Reshaping a minibinder for an AMMECR1 domain protein

The target is an AMMECR1 domain-containing protein from an Atribacteria bacterium.

Target sequence: MKAKEESAYVRLARETVENYIKHGKIITPPLGLPEEMTNQKAGAFVSIKKFGNLRGCIGTFMPTQENIAQEIIKNAISAAVDDPRFSPVTVSELGDLIIFSSLF

Starting minibinder: PPLPPGVQIPGLDLNDPENFLRTIRRYFRQLGGDDPEVRRQLRKSKRAYRRFLARADPNDEILVFIFPQ

Structure prediction before any mutation:
């Protein structure tokens, strides 16, 4: 179950980045997430890498959102487009960052 | 510069343990470095981060670390 919960965190972050970059859409937490992600608060860090190199990393030490899922959503977007060290992630980069095929 | 609580923190890399641990220590020092409760939370946070590193695949393109409360 621990590996599955880490996958749910990463899956949410990936879905968030994909929807934001491709469609400009900020998703809401999907149904079926582990209860802790919608019933608890925490700080969260999201790191994005491209070919083994840092592409963006933004996080919070304390909760700023209603729950863990919303925290991940906010920080995933920021890691993708608001890290001052890097330009915003582009649609063409998604194939190098996002595992659309790995979800299948 | 002081690390604001409740604000997104840039300039970090989850795969750079020395940098990330230094930032965690700096954050807790600003909360009250001599306070026993703050020191306990710091130890909890460092332990959680080290466990995360031991289990994370460094080749994954997306990593998520949940910061313990």
């Amino acid at each position: 179950m621990k590996a599955k919960e880490e996958s749910a965190y990463v899956r949410l972050a990936r879905e968030t980045v994909e929807n934001y970059i491709k469609h400009g859409k900020i998703i809401t937490p999907p149904l079926g997430l582990p209860e802790e992600m919608t019933n608890q608060k925490a700080g969260a860090f999201v790191s994005i890498k491209k070919f083994g190199n840092l592409r963006g990393c933004i996080g919070t030490f304390m909760p700023t959102q209603e729950n863990i899922a919303q925290e991940i959503i906010k920080n995933a977007i920021s890691a993708a487009v608001d890290d001052p060290r890097f330009s915003p992630v582009t649609v063409s980069e998604l194939g190098d960052l996002i595992i659309f095929s790995s979800l299948f | 510069p002081p690390l604001p609580p409740g604000v997104q923190i840039p300039g970090l890399d989850l795969n750079d343990p020395e940098n990330f641990l230094r930032t965690i220590r700096r954050y807790f020092r600003q909360l009250g470095g001599d306070d026993p409760e703050v020191r306990r939370q710091l130890r909890k946070s460092k332990r959680a981060y080290r466990r995360f590193l031991a289990r994370a695949d460094p080749n994954d393109e997306i990593l998520v670390f949940i910061f313990p409360q």

All structures and outcomes here are computed, not measured, and real binding may differ.

The first step is I9Y, and its predicted effect on binding is neutral. In a binder loop, Ile9 rests against the target's Phe61. Tyrosine keeps that contact, reaches the target's Phe45 and gains a backbone hydrogen bond with Gly59. The additions bring no clear benefit, so the starting design remains the baseline.

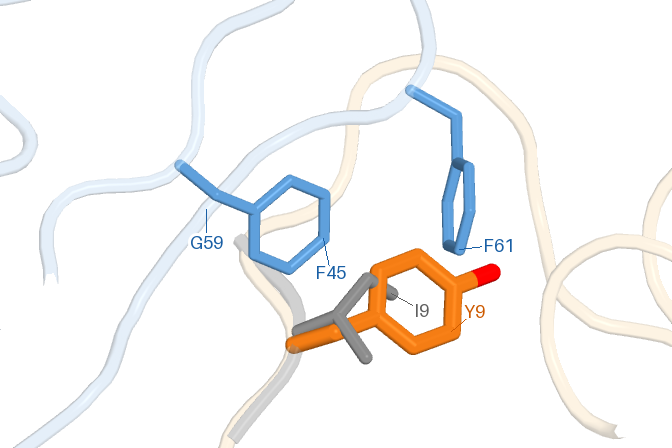
I9Y near the target's Phe45, Gly59 and Phe61, with the old side chain gray, the new one orange and target residues blue. Throughout, dashed lines are the polar contacts of just the one model drawn; the text counts only contacts that most of the models share.

Next comes F67M, and the predicted verdict is stabilizing for binding. On the binder's strand, Phe67 pairs its backbone with the target's Gly43 and lies against Gly43 and Phe61. Methionine does the same and also touches Phe45, perhaps because a flexible, nonpolar chain settles easily between the two target rings. F67M joins the baseline.

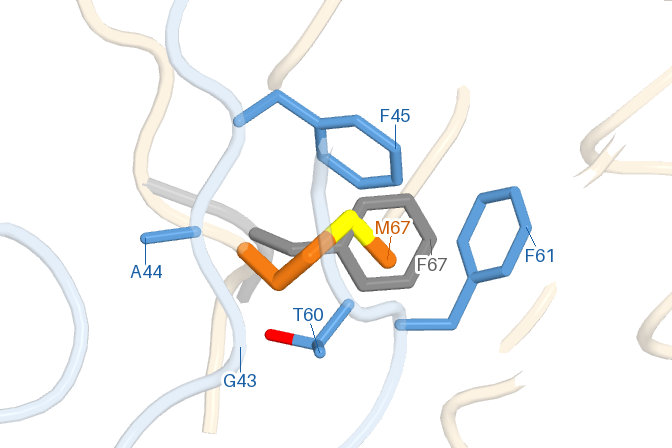
F67M with the target's Gly43, Phe45 and Phe61.

Binding-wise, the L63E/I66L variant is predicted to be unchanged. Both positions are on the binder's strand. Glu63 keeps leucine's backbone bond to the target's Ser47 and adds a salt bridge with Lys49. Leu66 meets the target's Tyr9, Ile68 and Ile72, as isoleucine does, plus Ala44. The chemistry looks compatible, but the baseline stays.

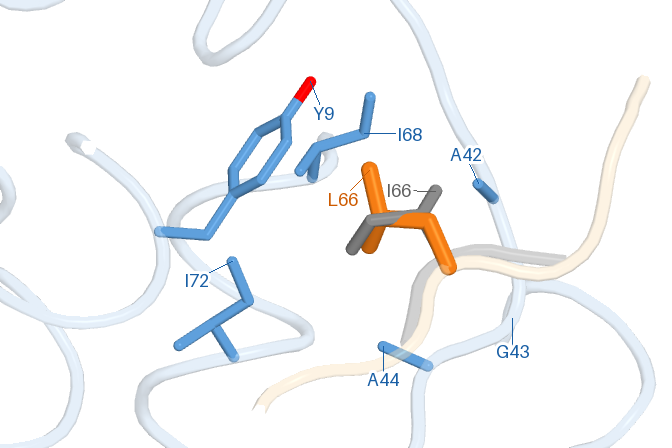
I66L among the target's Tyr9, Ala44, Ile68 and Ile72.

With F65N, binding would probably be severely compromised. The binder's Phe65 lies against the target's Phe45 and pairs with its backbone. Asparagine loses both interactions and touches the target's Tyr9 and Ser101 instead, as the binder shifts and gives up its backbone bonds to Lys49. A polar residue with little preference for strands likely unsettles the pairing. The replacement is dropped.

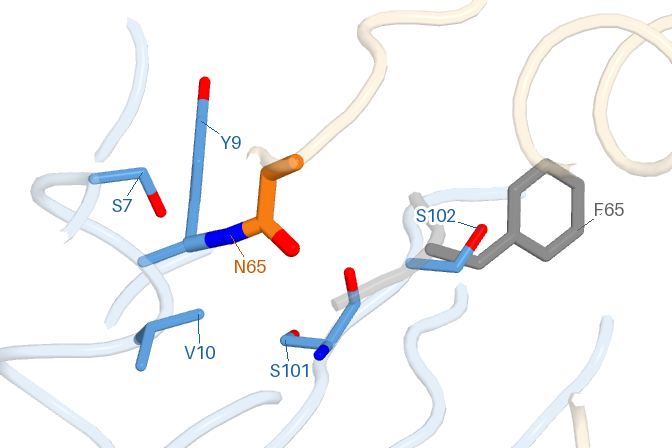
F65N near the target's Tyr9 and Ser101, with the old binder laid onto the new pose.

The predicted effect of F20V/I62E is strongly detrimental. In the baseline, Phe20 on the binder's first helix contacts the target's Phe45, and Ile62 on the strand leans on Val10 and Arg14. The variant cannot be placed on the target with any confidence. Shrinking one nonpolar side chain or charging the other could be responsible, and neither change is kept.

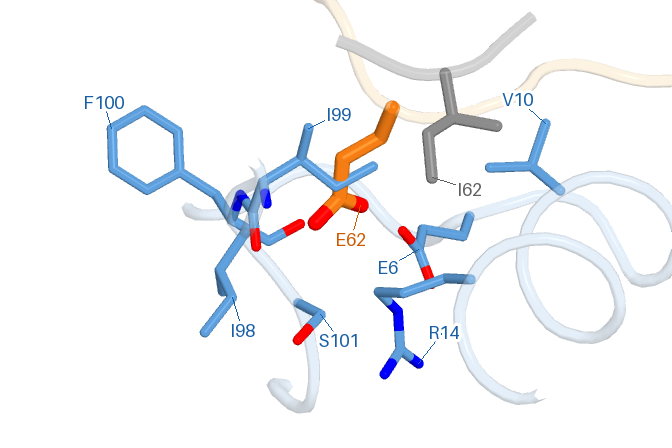
I62E near the target's Val10 and Arg14, with the variant laid onto the earlier design's pose.

For D13F/Y27W, the computed verdict is destabilizing. The binder's Asp13 touches the target's Leu54, whereas phenylalanine finds no consistent partner. Neighboring loop residues suffer too: Leu12 loses its backbone bond to the target's Arg85, and Leu14 leaves Phe45. On the first helix, Trp27 keeps tyrosine's contacts with the target's Phe61 and Met62. A disturbed loop is a plausible cause, though the replacements are not tested separately. The baseline holds.

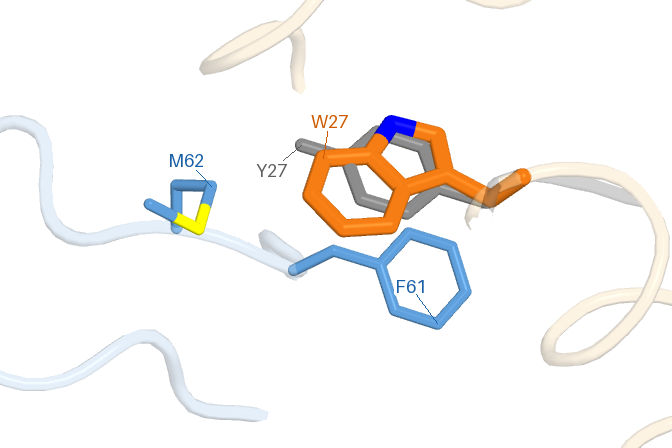
Y27W beside the target's Phe61 and Met62.

In predicted binding, the I24M/L63Q variant is improved. On the binder's first helix, Ile24 only grazes the target's Phe61, while the longer methionine settles against it. Gln63 preserves the strand's backbone bond to the target's Ser47. The binder's loop also engages more closely, with Gln8 bonding to the target's Asn75, Ile9 to Gly59, and Pro10 touching Pro84. Better coverage of Phe61 may help, but the credit belongs to the pair, and both enter the baseline.

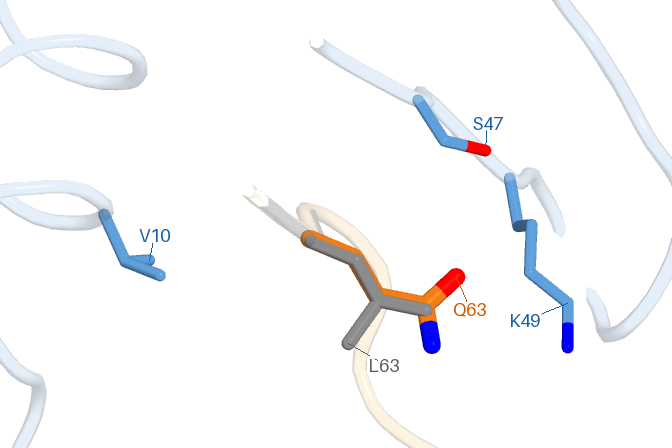
L63Q near the target's Val10, Ser47 and Lys49.

If E61S were made, binding would probably be much the same. Just before the binder's strand, Glu61 pairs its backbone with the target's Lys49 and touches Leu97. Serine retains both interactions and adds a hydrogen bond to the Leu97 backbone. The negative charge seems dispensable, and the baseline is unchanged.

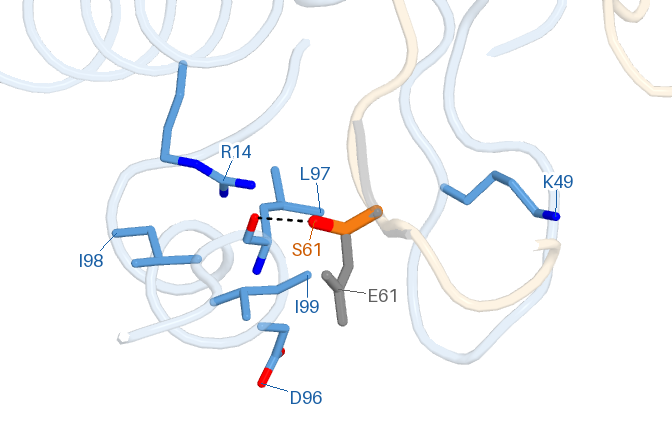
E61S near the target's Arg14, Lys49 and Leu97.

The expected effect of Y27A/M67F is neutral. The binder's Ala27 still touches the target's Phe61 but loses Met62, which the binder's Leu31 now contacts. The restored Phe67 matches methionine's contacts, this time including the target's Phe45, while the binder's Phe65 loses touch with that ring. Neighbors appear able to cover for one another, so methionine's earlier advantage may depend on its surroundings. Neither replacement is adopted.

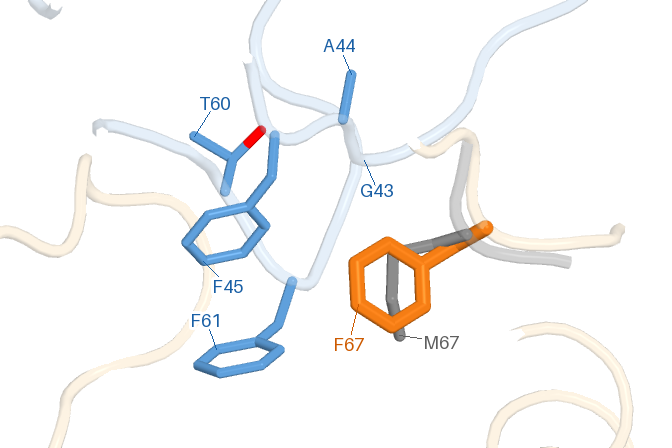
M67F with the target's Gly43, Phe45 and Phe61.

Q8N/L12T also receives a neutral verdict for predicted binding. In the binder's loop, the shorter Asn8 stays on the target's Ile58 but loses glutamine's contact with Lys74 and its hydrogen bonds to Asn75 and Ser78. Thr12, like leucine, touches the target's Phe45 and bonds to Arg85 through its backbone. The binder's Ile9 and Pro10 lose contacts as well, and it is unclear why all this costs so little. The baseline stays.

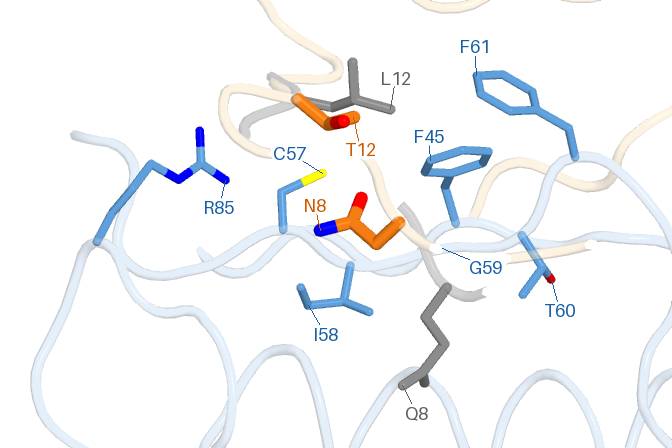
Q8N/L12T near the target's Phe45, Ile58 and Arg85.

As for V7L, modelled binding is unchanged. The binder's Val7 merely brushes the target's Gly59, Thr60 and Thr64, and leucine brushes Gly59 and Thr60. A larger side chain apparently has little to grip from this loop position, and valine remains.

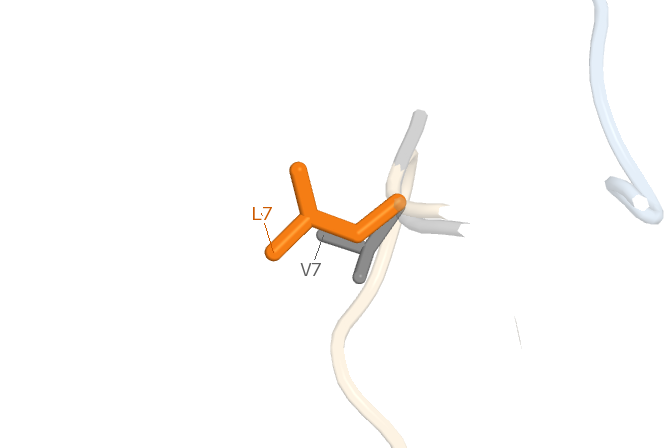
V7L, with no target residue close enough to be drawn.

Making G33P/E61D would probably leave binding where it is. Binder position 33 has no lasting target contact as either glycine or proline. Asp61 keeps glutamate's interactions with the target's Lys49 and Leu97, reaches Ile98 and forms a salt bridge with Arg14. It also sits near the target's Glu6, where repulsion may offset the gain. The pair is set aside.

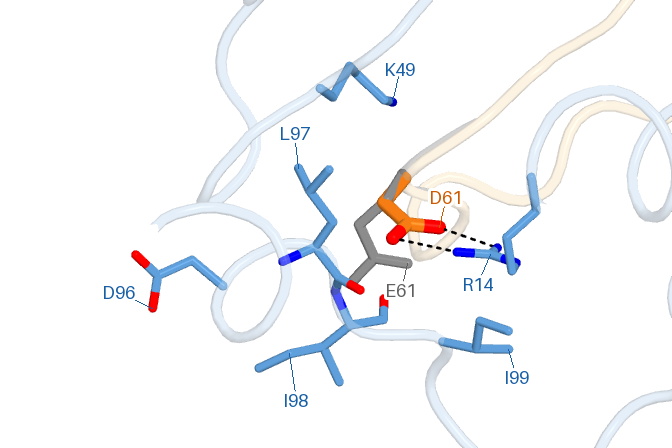
E61D near the target's Arg14, Lys49, Leu97 and Ile98.

The predicted effect of E61S/F65V is favorable. The binder's Ser61 keeps the backbone pairing with the target's Lys49 and adds hydrogen bonds to Arg14 and the Leu97 backbone. Val65 gives up phenylalanine's side-chain contact with the target's Phe45 but, unlike asparagine, holds the backbone bond. Farther away, the binder's Leu3 reaches the target's Met62, while Gly6 and Gly11 gain backbone bonds to Pro63 and Arg85.

Since E61S alone is neutral, the gain seems to need valine, alone or together with serine. Its branched, nonpolar side chain suits a strand and may steady the pairing. Both replacements join the baseline.

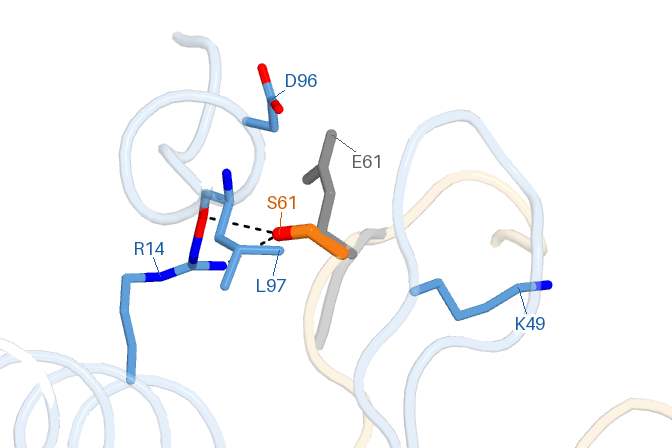
E61S near the target's Arg14, Lys49 and Leu97.

For Y27L/Q63N, the prediction is weaker binding. The binder's Leu27 keeps the target's Phe61 but loses Met62, and Asn63 retains the backbone bond to Ser47. Elsewhere, the binder's Gly6 loses its bond to the target's Pro63, and Leu14 leaves Phe45 and Cys57. Alanine is tolerated at position 27 in an earlier pair, so losing tyrosine is an incomplete explanation. Asparagine's poor fit to strands may contribute. The baseline stands.

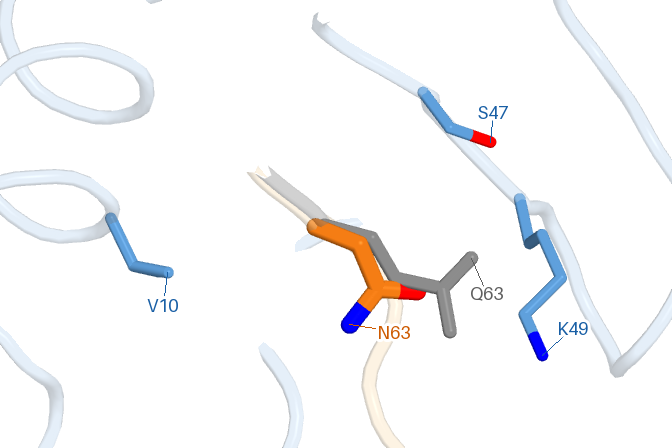
Q63N near the target's Val10, Ser47 and Lys49.

In terms of computed binding, the I62W variant is unchanged. The binder's Ile62 sits against the target's Val10, Arg14 and Ile48. Tryptophan trades Val10 for Ala13, Val17 and Leu97, and bonds to the Leu97 backbone. The site evidently has room, but lost contacts at the binder's Leu3, Gly6 and Gln8 may cancel the benefit. Isoleucine stays.

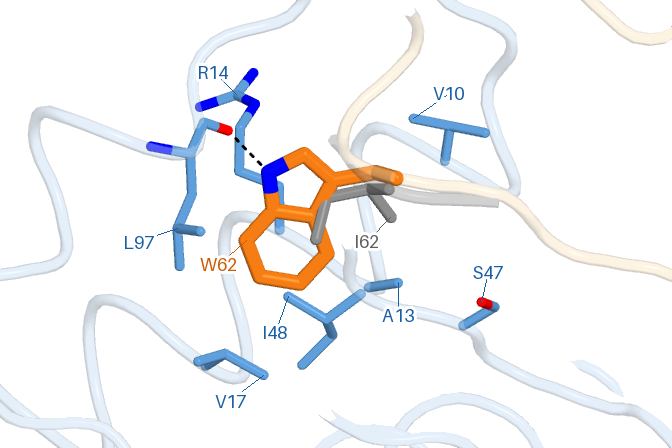
I62W among the target's Ala13, Arg14, Val17, Ile48 and Leu97.

If F20E/Q69G were made, binding would probably be badly compromised. The binder's Phe20 now spans the target's Phe45 and Phe61, and its terminal Gln69 rests on Met62 and Pro63. Neither glutamate nor glycine keeps a stable contact. A charge is a poor partner for two aromatic rings, and both variants lacking Phe20 fare far worse, which suggests that it matters, although each carries another replacement. The pair is rejected.

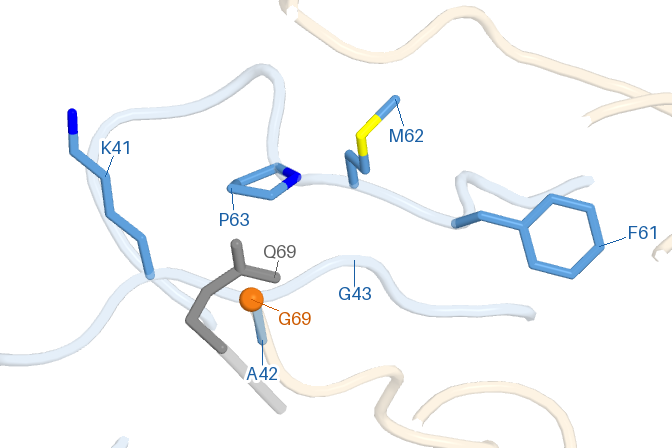
Q69G near the target's Met62 and Pro63.

The best design overall carries I24M/E61S/L63Q/F65V/F67M. It is predicted to bind far better than the start, with a confidently modelled interface.

Final minibinder: PPLPPGVQIPGLDLNDPENFLRTMRRYFRQLGGDDPEVRRQLRKSKRAYRRFLARADPNDSIQVVIMPQ

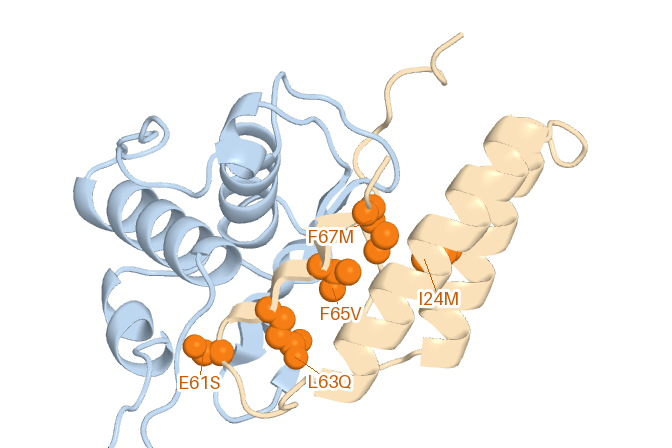
The whole final complex, with the target pale blue, the binder pale orange and side chains that differ from the start shown as orange spheres.

For this target, the predictions favor a binder that pairs its backbone with Lys49, Ser47, Phe45 and Gly43, using binder positions 61, 63, 65 and 67. Serine, glutamine, valine and methionine fill those positions in the best design, with valine showing that position 65 needs no ring. Between them, the nonpolar Ile62, Val64 and Ile66 cover the target's Tyr9, Val10, Ile48, Ile68 and Ile72.

The predictions also favor nonpolar cover for the target's Phe45 and Phe61, supplied by the binder's Ile9, Leu12, Leu14, Phe20, Met24 and Met67, and a loop that holds its backbone bonds to Arg85. They disfavor asparagine at binder position 65. With less certainty, because the changes come in pairs, they argue against replacing Phe20 with a small or charged residue, charging position 62, or putting a ring at 13 or asparagine at 63. Extra bulk and new salt bridges do not by themselves promise better predicted binding.